# Reshaping an antibody interface against dihydrofolate reductase

The target was dihydrofolate reductase from Kribbella speibonae, a member of the enzyme family that reduces dihydrofolate to tetrahydrofolate. The site combined helical surfaces bearing aromatic side chains with neighboring loops rich in polar residues and proline. The binder was an antibody Fv.

Target sequence: MRKLIYGMNVTIDGYIAATGDDIGWSAPSDELFQWWLERELASGLSLYGRKVWEGMSAYWPTGDQQPDATAAQIEFARNWRDTRKVVFSSTIDKVDWNTRLVTGDAIAEITRLRAEDGDPMSIAGATLAAAVMRAGLIDEYQVVTHPVLVGGGTPFFTALDSWVNLDPVERRTFPGGVLLTRYETRR

Starting antibody: VH: EVKLVESGGGLVKPGGSLKLSCAASGFTVSNEYMSWVRQTPEKRLEWVVSINQEGDLHYLDSVKGRFTVSRDNARNILYLQMTSLRSEDTAMYFCARIRTYSSDSGGGMDVWGAGTSVTVSS VL: DVLMTQTPLSLPVSLGDQASISCRSSQTKGYFFLRFYADWFLQKPGQSPKLLIYKTSNRFSGVPDRFSGSGSGTDFTLKISRVEAEDLGVYYCFQDFKFPFTFGGGTKLEIK

Folding the sequences together gives this model.
Amino acid sequence: MRKLIYGMNVTIDGYIAATGDDIGWSAPSDELFQWWLERELASGLSLYGRKVWEGMSAYWPTGDQQPDATAAQIEFARNWRDTRKVVFSSTIDKVDWNTRLVTGDAIAEITRLRAEDGDPMSIAGATLAAAVMRAGLIDEYQVVTHPVLVGGGTPFFTALDSWVNLDPVERRTFPGGVLLTRYETRR
Amino acid sequence: EVKLVESGGGLVKPGGSLKLSCAASGFTVSNEYMSWVRQTPEKRLEWVVSINQEGDLHYLDSVKGRFTVSRDNARNILYLQMTSLRSEDTAMYFCARIRTYSSDSGGGMDVWGAGTSVTVSS
Amino acid sequence: DVLMTQTPLSLPVSLGDQASISCRSSQTKGYFFLRFYADWFLQKPGQSPKLLIYKTSNRFSGVPDRFSGSGSGTDFTLKISRVEAEDLGVYYCFQDFKFPFTFGGGTKLEIK
Repeated sequence: MRKLIYGMNVTIDGYIAATGDDIGWSAPSDELFQWWLERELASGLSLYGRKVWEGMSAYWPTGDQQPDATAAQIEFARNWRDTRKVVFSSTIDKVDWNTRLVTGDAIAEITRLRAEDGDPMSIAGATLAAAVMRAGLIDEYQVVTHPVLVGGGTPFFTALDSWVNLDPVERRTFPGGVLLTRYETRR
Repeated sequence: EVKLVESGGGLVKPGGSLKLSCAASGFTVSNEYMSWVRQTPEKRLEWVVSINQEGDLHYLDSVKGRFTVSRDNARNILYLQMTSLRSEDTAMYFCARIRTYSSDSGGGMDVWGAGTSVTVSS
Repeated sequence: DVLMTQTPLSLPVSLGDQASISCRSSQTKGYFFLRFYADWFLQKPGQSPKLLIYKTSNRFSGVPDRFSGSGSGTDFTLKISRVEAEDLGVYYCFQDFKFPFTFGGGTKLEIK
């Protein structure tokens, strides 16, 4: 089995992006960036919705080539190009950097991927994650809460038919009042 | 003493070619993040091309396919080969070193040459 | 492309005045996992540009402490606490974060 992790930067009012897909509020401290890097290095597979794929691929393919890229940024960019990725979209026509495009049933494919043995996989993108969350497939939640209210946008959470109990695994603070909370799904 | 000296500018007709040189002293060109930056007659600064220590190249879209950066490491010179020149390429061309990131010292074009003038006119 | 918009285009001052120059990035939406920075240059008449501020707020070696840089999100500011004659010229902001690298349009600091 491959553990499925849903983790995003989130506003205190529960959004992963403000109106207009604005993520400017999520700029990390060096310490938080190091945490994201270590998380990405430990990942065996990244699952993206369309908007996250577009946002990541707009920068990270060459993110190690800017003159002000830190050692951590260089490592992140190099790892990102090589990490096995799956993008779920019916509107994207081309993907690169070790990525497979899936245009069909996302739940069926993610169920199949979850049955593989290997390092954890991560899912990013609220529309994709909402379907996966309603299907009960998320094994761990990683909520990186920033001290901001944006009042609208793309929600991290979705409506559920019943409660899902979680076990807390980690709480950690970062500079700028950012809080990581990790929860495993109780099964 | 860290210094950059550009040369090779001049007057050329549209469609023509020029090869600019940037001679460096006080540091090794191939160990640095190097760029060409141009300043138009309207005083607008425009990044043209960079080459990093790994040899990765990035060109401004409007010059891609027409301009080529190369290095002569034995002579410590950065070149800009310009072909199919257009009137909008008229500018003062500067060679610049970009500081690469380390803890607190990364970022910024810390060394500039005095520039070489390129005029593209019929 | 990331546009860097400077205001004002011209800033007339008296010697000893405080001056403030603004630069705004067109990248209002941010990038995943990244902080956006700006650099500042001064170009005096007949000279090439010289680095003043890198990474938004760090003074380059030899730059007087009357210069300070700051930024919040995509908005960047250069301040001069007390303008001297040697500070006159054109100021440019710059980003080397995302290709193509881009400069602001310039702000001319000049005597009233």

All structures were predicted, and computation alone decided whether a change helped, harmed or preserved binding. Residues are numbered sequentially along each chain, not by an antibody scheme. Each mutant was built on, and compared with, the best design so far, called the reference.

## Mutant 1

Heavy-chain Y33L with light-chain F33D and F99M made the modelled interaction much weaker. No reliable pose emerged, so only the old contacts offered clues. Heavy-chain Y33 had hydrogen-bonded to the backbone of target Q65, which a leucine side chain cannot do, and light-chain F99 had rested against target Q65 and Q66. Light-chain F33 had lain among target F33, W36, M56 and F76, an unpromising place for a charge.

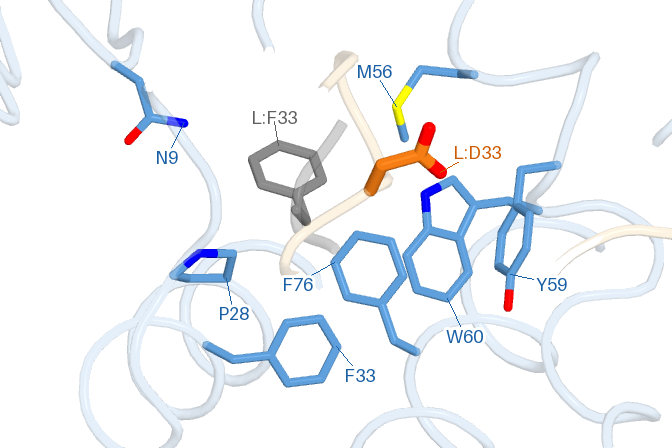
Light-chain F33D overlaid on the earlier pose near target F33, M56 and F76, with the old side chain gray, the new one orange and target residues blue. Here and below, any dashes link polar atoms that lie close in one sampled model; only those that persist from model to model count as bonds in the text.

## Mutant 2

With heavy-chain Y101E and S102Q and light-chain D96S, the modelled interaction got stronger. Heavy-chain E101 kept the backbone hydrogen bond to target P67, while heavy-chain Q102 reached target I74, which the shorter serine had not. Light-chain S96 still touched target P67 but no longer held a negative charge beside target D68. Added reach and reduced repulsion may both have helped. This mutant became the reference.

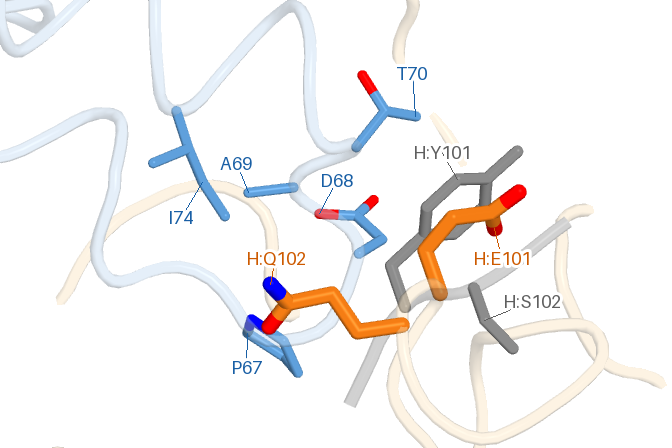
Heavy-chain Y101E and S102Q beside target P67, D68, T70 and I74.

## Mutant 3

Heavy-chain D56N with light-chain T28I and R35E left predicted binding about the same. Heavy-chain N56 met target Q65 as aspartate had, and light-chain I28 lost only a marginal contact. Light-chain E35 gave up arginine's hydrogen bond to the backbone of target P28, possibly offset by new bonds from heavy-chain CDR-H3 to target D68 and A69. The reference stood.

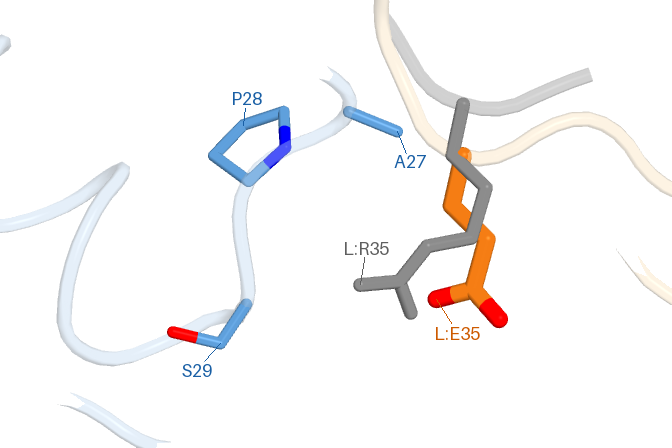
Light-chain R35E near target A27, P28 and S29.

## Mutant 4

Pairing heavy-chain D56N with light-chain F33G had little effect on the modelled interaction. This was surprising, since glycine abandoned the target's hydrophobic cluster and only grazed target P28. A new salt bridge between heavy-chain E54 and target R78 may have compensated. Neither substitution was kept.

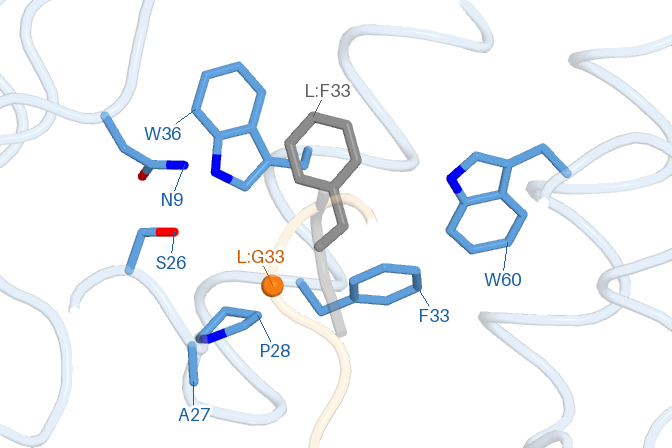
Light-chain F33G near target P28, F33 and W36.

## Mutant 5

The mutant carrying heavy-chain Y33S and light-chain Y31E and Y37H was expected to be a much weaker binder. Heavy-chain S33 bonded to the backbone of target P67 instead of Q65, and heavy-chain E101 lost its own bond to P67. Light-chain E31 no longer lay against target A58 and Y59, while light-chain H37 lost a faint contact with target D68. Removing three tyrosines together probably loosened both parts of the interface.

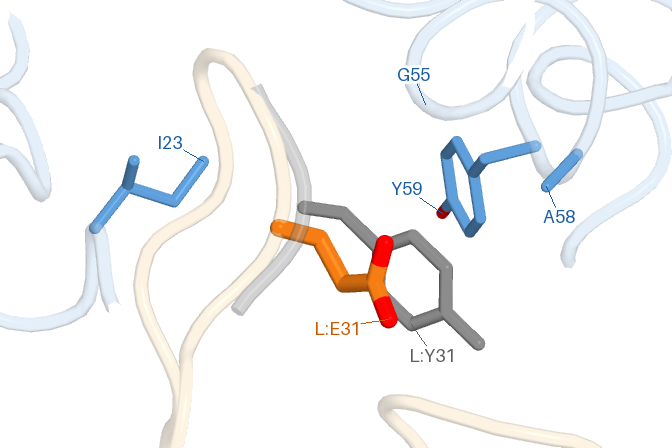
Light-chain Y31E near target G55, A58 and Y59.

## Mutant 6

Heavy-chain Y33E with light-chain L34F sharply weakened the modelled interaction. The pose was too uncertain to interpret. Phenylalanine may have crowded the space light-chain L34 had filled against target Y59 and W60. However, every replacement of heavy-chain Y33 had now accompanied a large loss, suggesting that its ring and hydroxyl suited the target's Q65–P67 stretch.

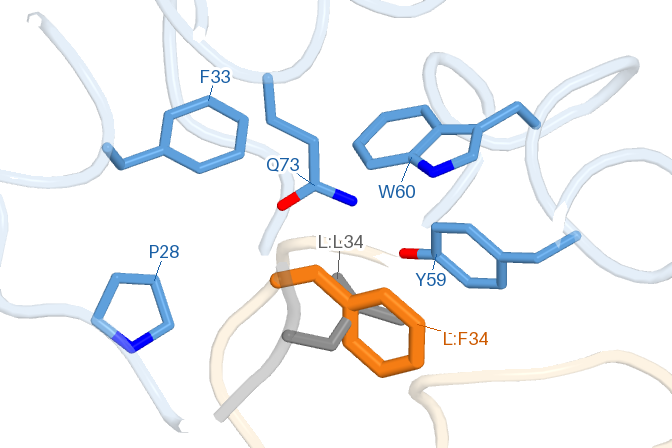
Light-chain L34F near target F33, Y59 and W60.

## Mutant 7

A weaker binder was expected from heavy-chain D56E with light-chain F33I and S96Y. Heavy-chain E56 stayed against target Q65, and light-chain I33 remained in the hydrophobic cluster, exchanging target M56 for W60. Light-chain Y96 spread across target P67 and D68, while light-chain F32 lost target I23 and V52. With contacts both gained and lost, no clear cause emerged.

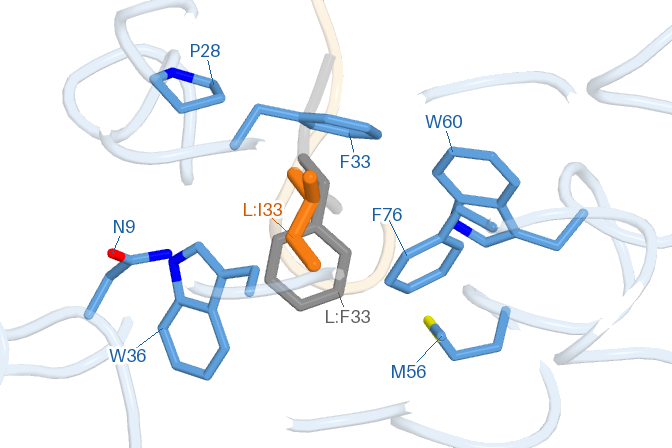
Light-chain F33I among target F33, W36, W60 and F76.

## Mutant 8

When heavy-chain E101Y was combined with light-chain F33G, the modelled interaction became much weaker. The restored tyrosine made much the same contacts as glutamate with target P67, D68 and T70, and glycine again vacated the cluster. Because light-chain F33G had been tolerated in mutant 4, suspicion fell on the tyrosine, although its contacts did not explain the loss.

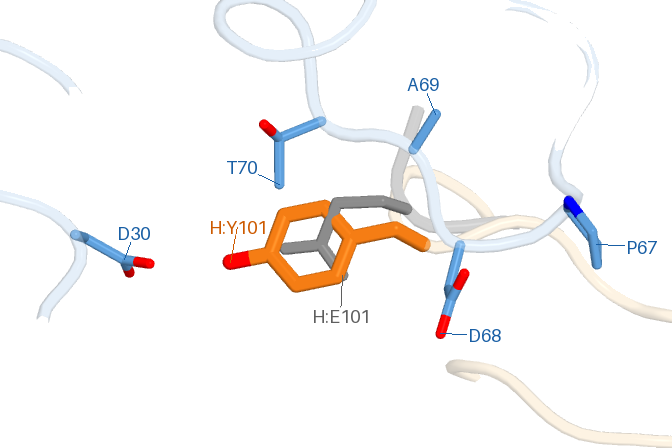
Heavy-chain E101Y beside target P67, D68 and T70.

## Mutant 9

Heavy-chain H58N with light-chain F60A was expected to give a stronger binder. The smaller asparagine preserved histidine's hydrogen bond to target Q65, a natural pairing of two amides. Light-chain position 60, in CDR-L2, made no lasting target contact before or after, but nearby light-chain K55 now lay against the acidic target D68. A subtle repositioning may have been responsible. Both substitutions entered the reference.

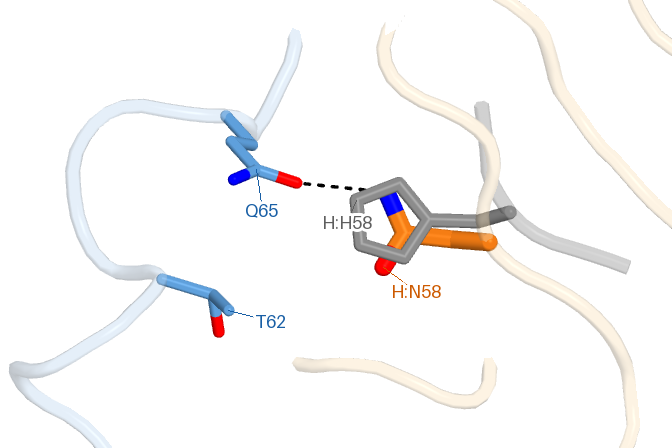
Heavy-chain H58N beside target T62 and Q65.

## Mutant 10

Light-chain F32M and S96G made the modelled interaction far weaker. Methionine retained target M56 and the backbone hydrogen bond to target W60, but lost the ring's contacts with target I23 and V52. Glycine only brushed target P67, where serine had sat firmly. Both substitutions thinned the packing, and either could have driven the loss.

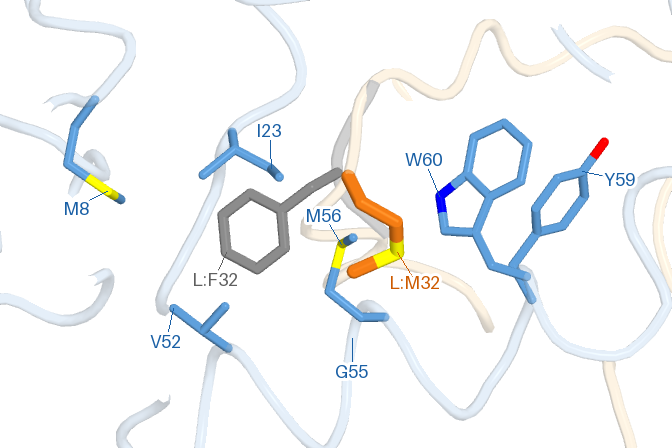
Light-chain F32M near target I23, V52, M56 and W60.

## Mutant 11

Predicted binding was essentially unchanged by light-chain K29A, Y31P and F101W. Alanine lost lysine's contact with target D21, and proline met target M56 where tyrosine had met A58. Tryptophan kept target P67 and added a hydrogen bond to target Q66, which a phenylalanine ring cannot supply. Meanwhile, light-chain F32 moved from target I23 and V52 toward W36 and F76. Gains and losses apparently balanced, and the reference was retained.

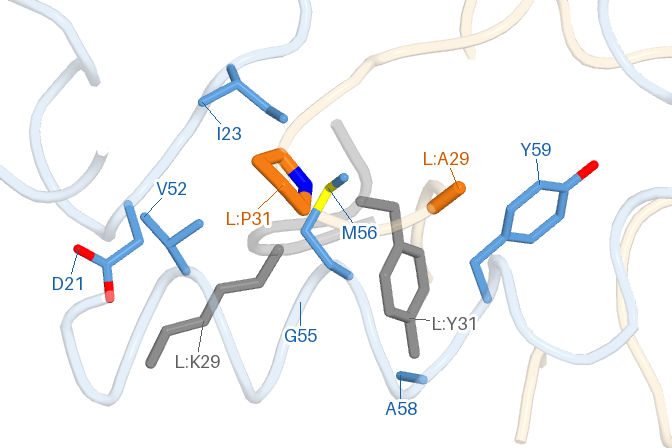
Light-chain Y31P and K29A near target D21, I23, M56 and A58.

## Mutant 12

Heavy-chain E101Y and light-chain F33G, now applied to the newer reference, weakened the modelled interaction. This time the tyrosine lost glutamate's contacts with target A69 and T70, and its backbone bond shifted from target P67 to D68. Glycine formed a backbone hydrogen bond with target A27 but left the cluster. The result again suggested that glutamate suited heavy-chain position 101 better.

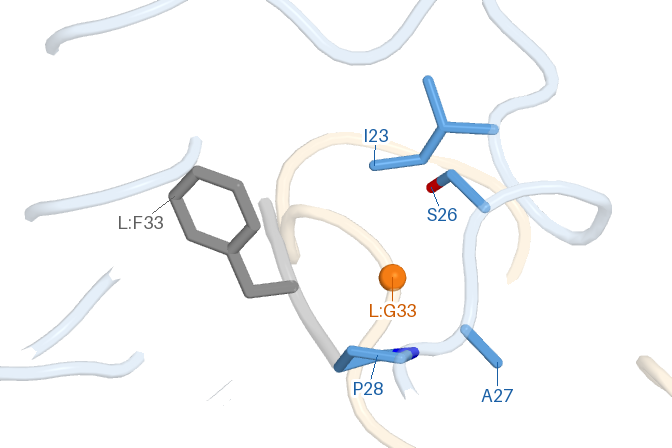
Light-chain F33G near target S26, A27 and P28, with the old binder overlaid on the new pose.

## Mutant 13

Heavy-chain N58D with light-chain G30L, F97Y and K98V was expected to bind much more weakly. Heavy-chain D58, lacking asparagine's side-chain donor, lost the hydrogen bond to target Q65. Light-chain Y97 lost the backbone bond that phenylalanine had made to target Y59. Light-chain L30 gained contact with that tyrosine and light-chain V98 maintained it, but this packing apparently could not compensate.

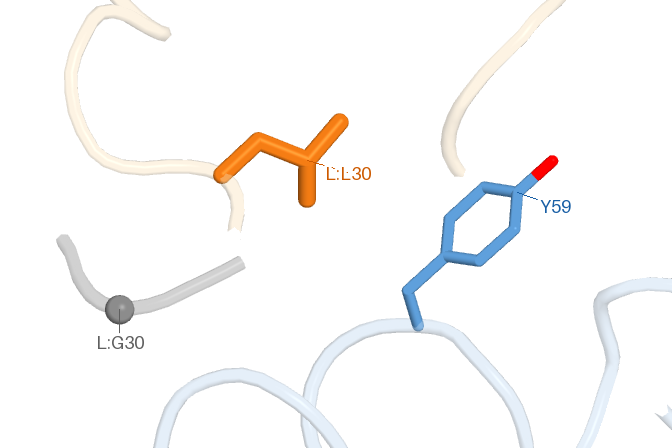
Light-chain G30L beside target Y59, with the old binder overlaid on the new pose.

## Mutant 14

The modelled interaction got weaker with heavy-chain D56L and E101S and light-chain Q27K and F33W. Heavy-chain L56 still touched target Q65, and light-chain K27 gained target D22. However, the short heavy-chain S101 no longer reached target A69 and T70, and light-chain W33, despite its size, lost target W36. Either loss may have contributed.

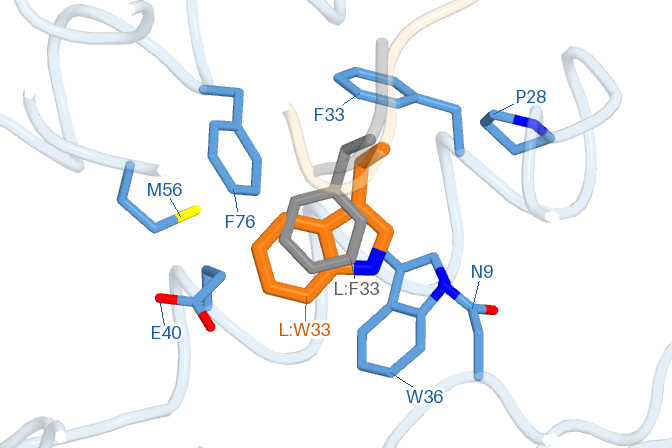
Light-chain F33W near target F33, W36, M56 and F76.

## Mutant 15

Light-chain K29A, Y31P, F33G and F101W together strengthened the modelled interaction. This mutant differed from mutant 11 only by light-chain F33G, so glycine made the difference in this setting. Light-chain A29 and G33 barely met the target, but light-chain P31 now lay against target M56, Y59 and W60, and light-chain W101 again bonded to target Q66.

Light-chain F32 sat among target F33, W36, M56, W60 and F76, largely taking over its neighbor's former site. Rigid proline and flexible glycine probably let CDR-L1 seat this one ring well, which would explain why glycine had brought no gain without these partners. The mutant became the reference.

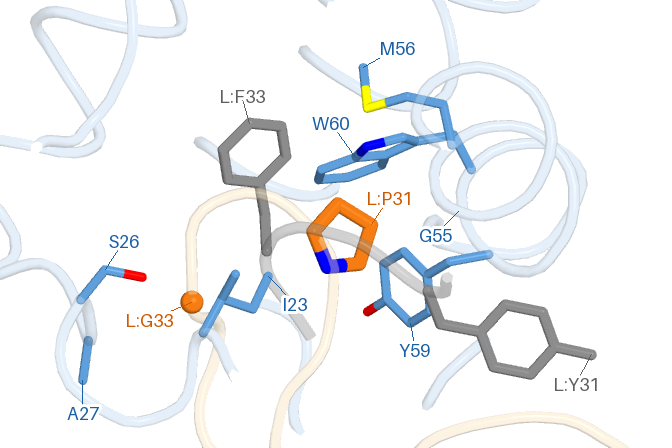
Light-chain F33G and Y31P near target A27, M56, Y59 and W60, with the old binder overlaid on the new pose.

## Mutant 16

A far weaker binder was expected from heavy-chain T100S with light-chain F32I, Y37M and F97A. Light-chain I32 gained a backbone bond to target N9 but lost target M56 and W60. Heavy-chain S100 let go of target P67, light-chain M37 left target D68, and light-chain A97 scarcely reached target Y59. Packing thinned at all four positions, so none could be singled out.

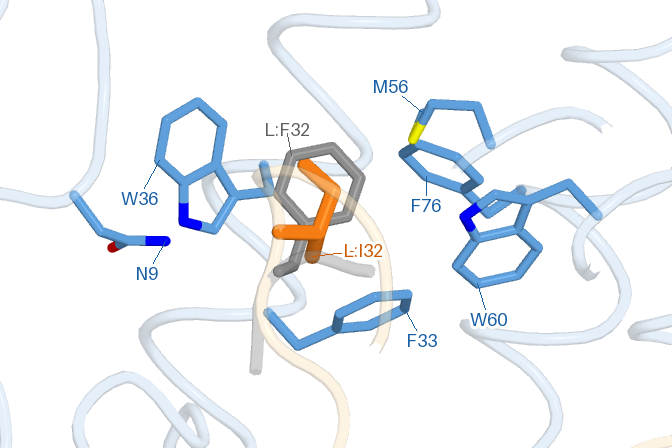
Light-chain F32I among target F33, W36, M56, W60 and F76.

## Mutant 17

Heavy-chain I98V, S103D and D104P left the modelled interaction about as strong as before. Valine, another branched hydrophobic residue, preserved the contact with target P67. The other two positions had no stable target contact in either form, which probably explained their tolerance. The reference was kept.

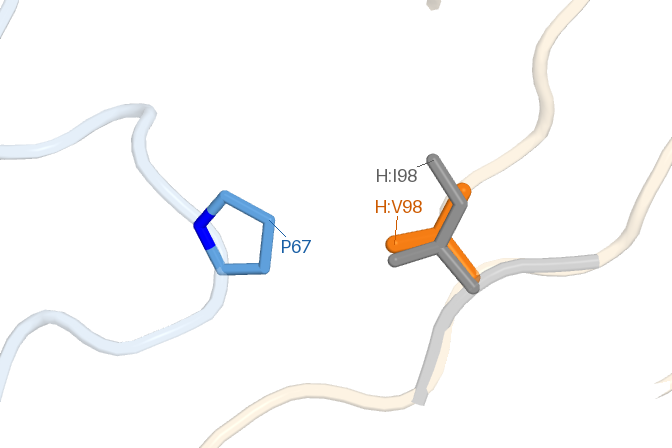
Heavy-chain I98V beside target P67.

## What the predictions favored

Mutant 15 was the best design, with a confidently modelled interface and much stronger predicted binding than the starting antibody. It carried heavy-chain H58N, Y101E and S102Q and light-chain K29A, Y31P, F33G, F60A, D96S and F101W.

Final antibody: VH: EVKLVESGGGLVKPGGSLKLSCAASGFTVSNEYMSWVRQTPEKRLEWVVSINQEGDLNYLDSVKGRFTVSRDNARNILYLQMTSLRSEDTAMYFCARIRTEQSDSGGGMDVWGAGTSVTVSS VL: DVLMTQTPLSLPVSLGDQASISCRSSQTAGPFGLRFYADWFLQKPGQSPKLLIYKTSNRASGVPDRFSGSGSGTDFTLKISRVEAEDLGVYYCFQSFKFPWTFGGGTKLEIK

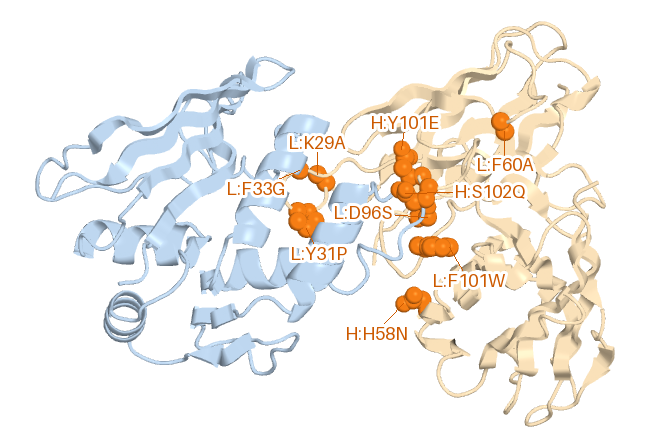
The final complex, with the target pale blue, the binder pale orange and side chains that differ from the start shown as orange spheres.

At the hydrophobic cluster of target F33, W36, M56, W60 and F76, the predictions favored one well-seated phenylalanine, light-chain F32, flanked by P31 and G33 on the same loop. Light-chain L34 and F97 covered neighboring target Y59.

Along the target's Q65–T70 loop, they favored hydrogen-bonding side chains: heavy-chain Y33 and N58 at Q65, light-chain W101 at Q66, and the long, polar heavy-chain E101 and Q102 around A69 and T70. Compact residues, including heavy-chain I98 and T100 and light-chain S96, surrounded target P67. Acidic neighbors of target D68 were not uniformly excluded, since heavy-chain E101 remained close to it.

The changes to avoid, though always tested in combinations, were replacing heavy-chain Y33 or E101, replacing light-chain F32 or F97, and putting a charge into the hydrophobic cluster.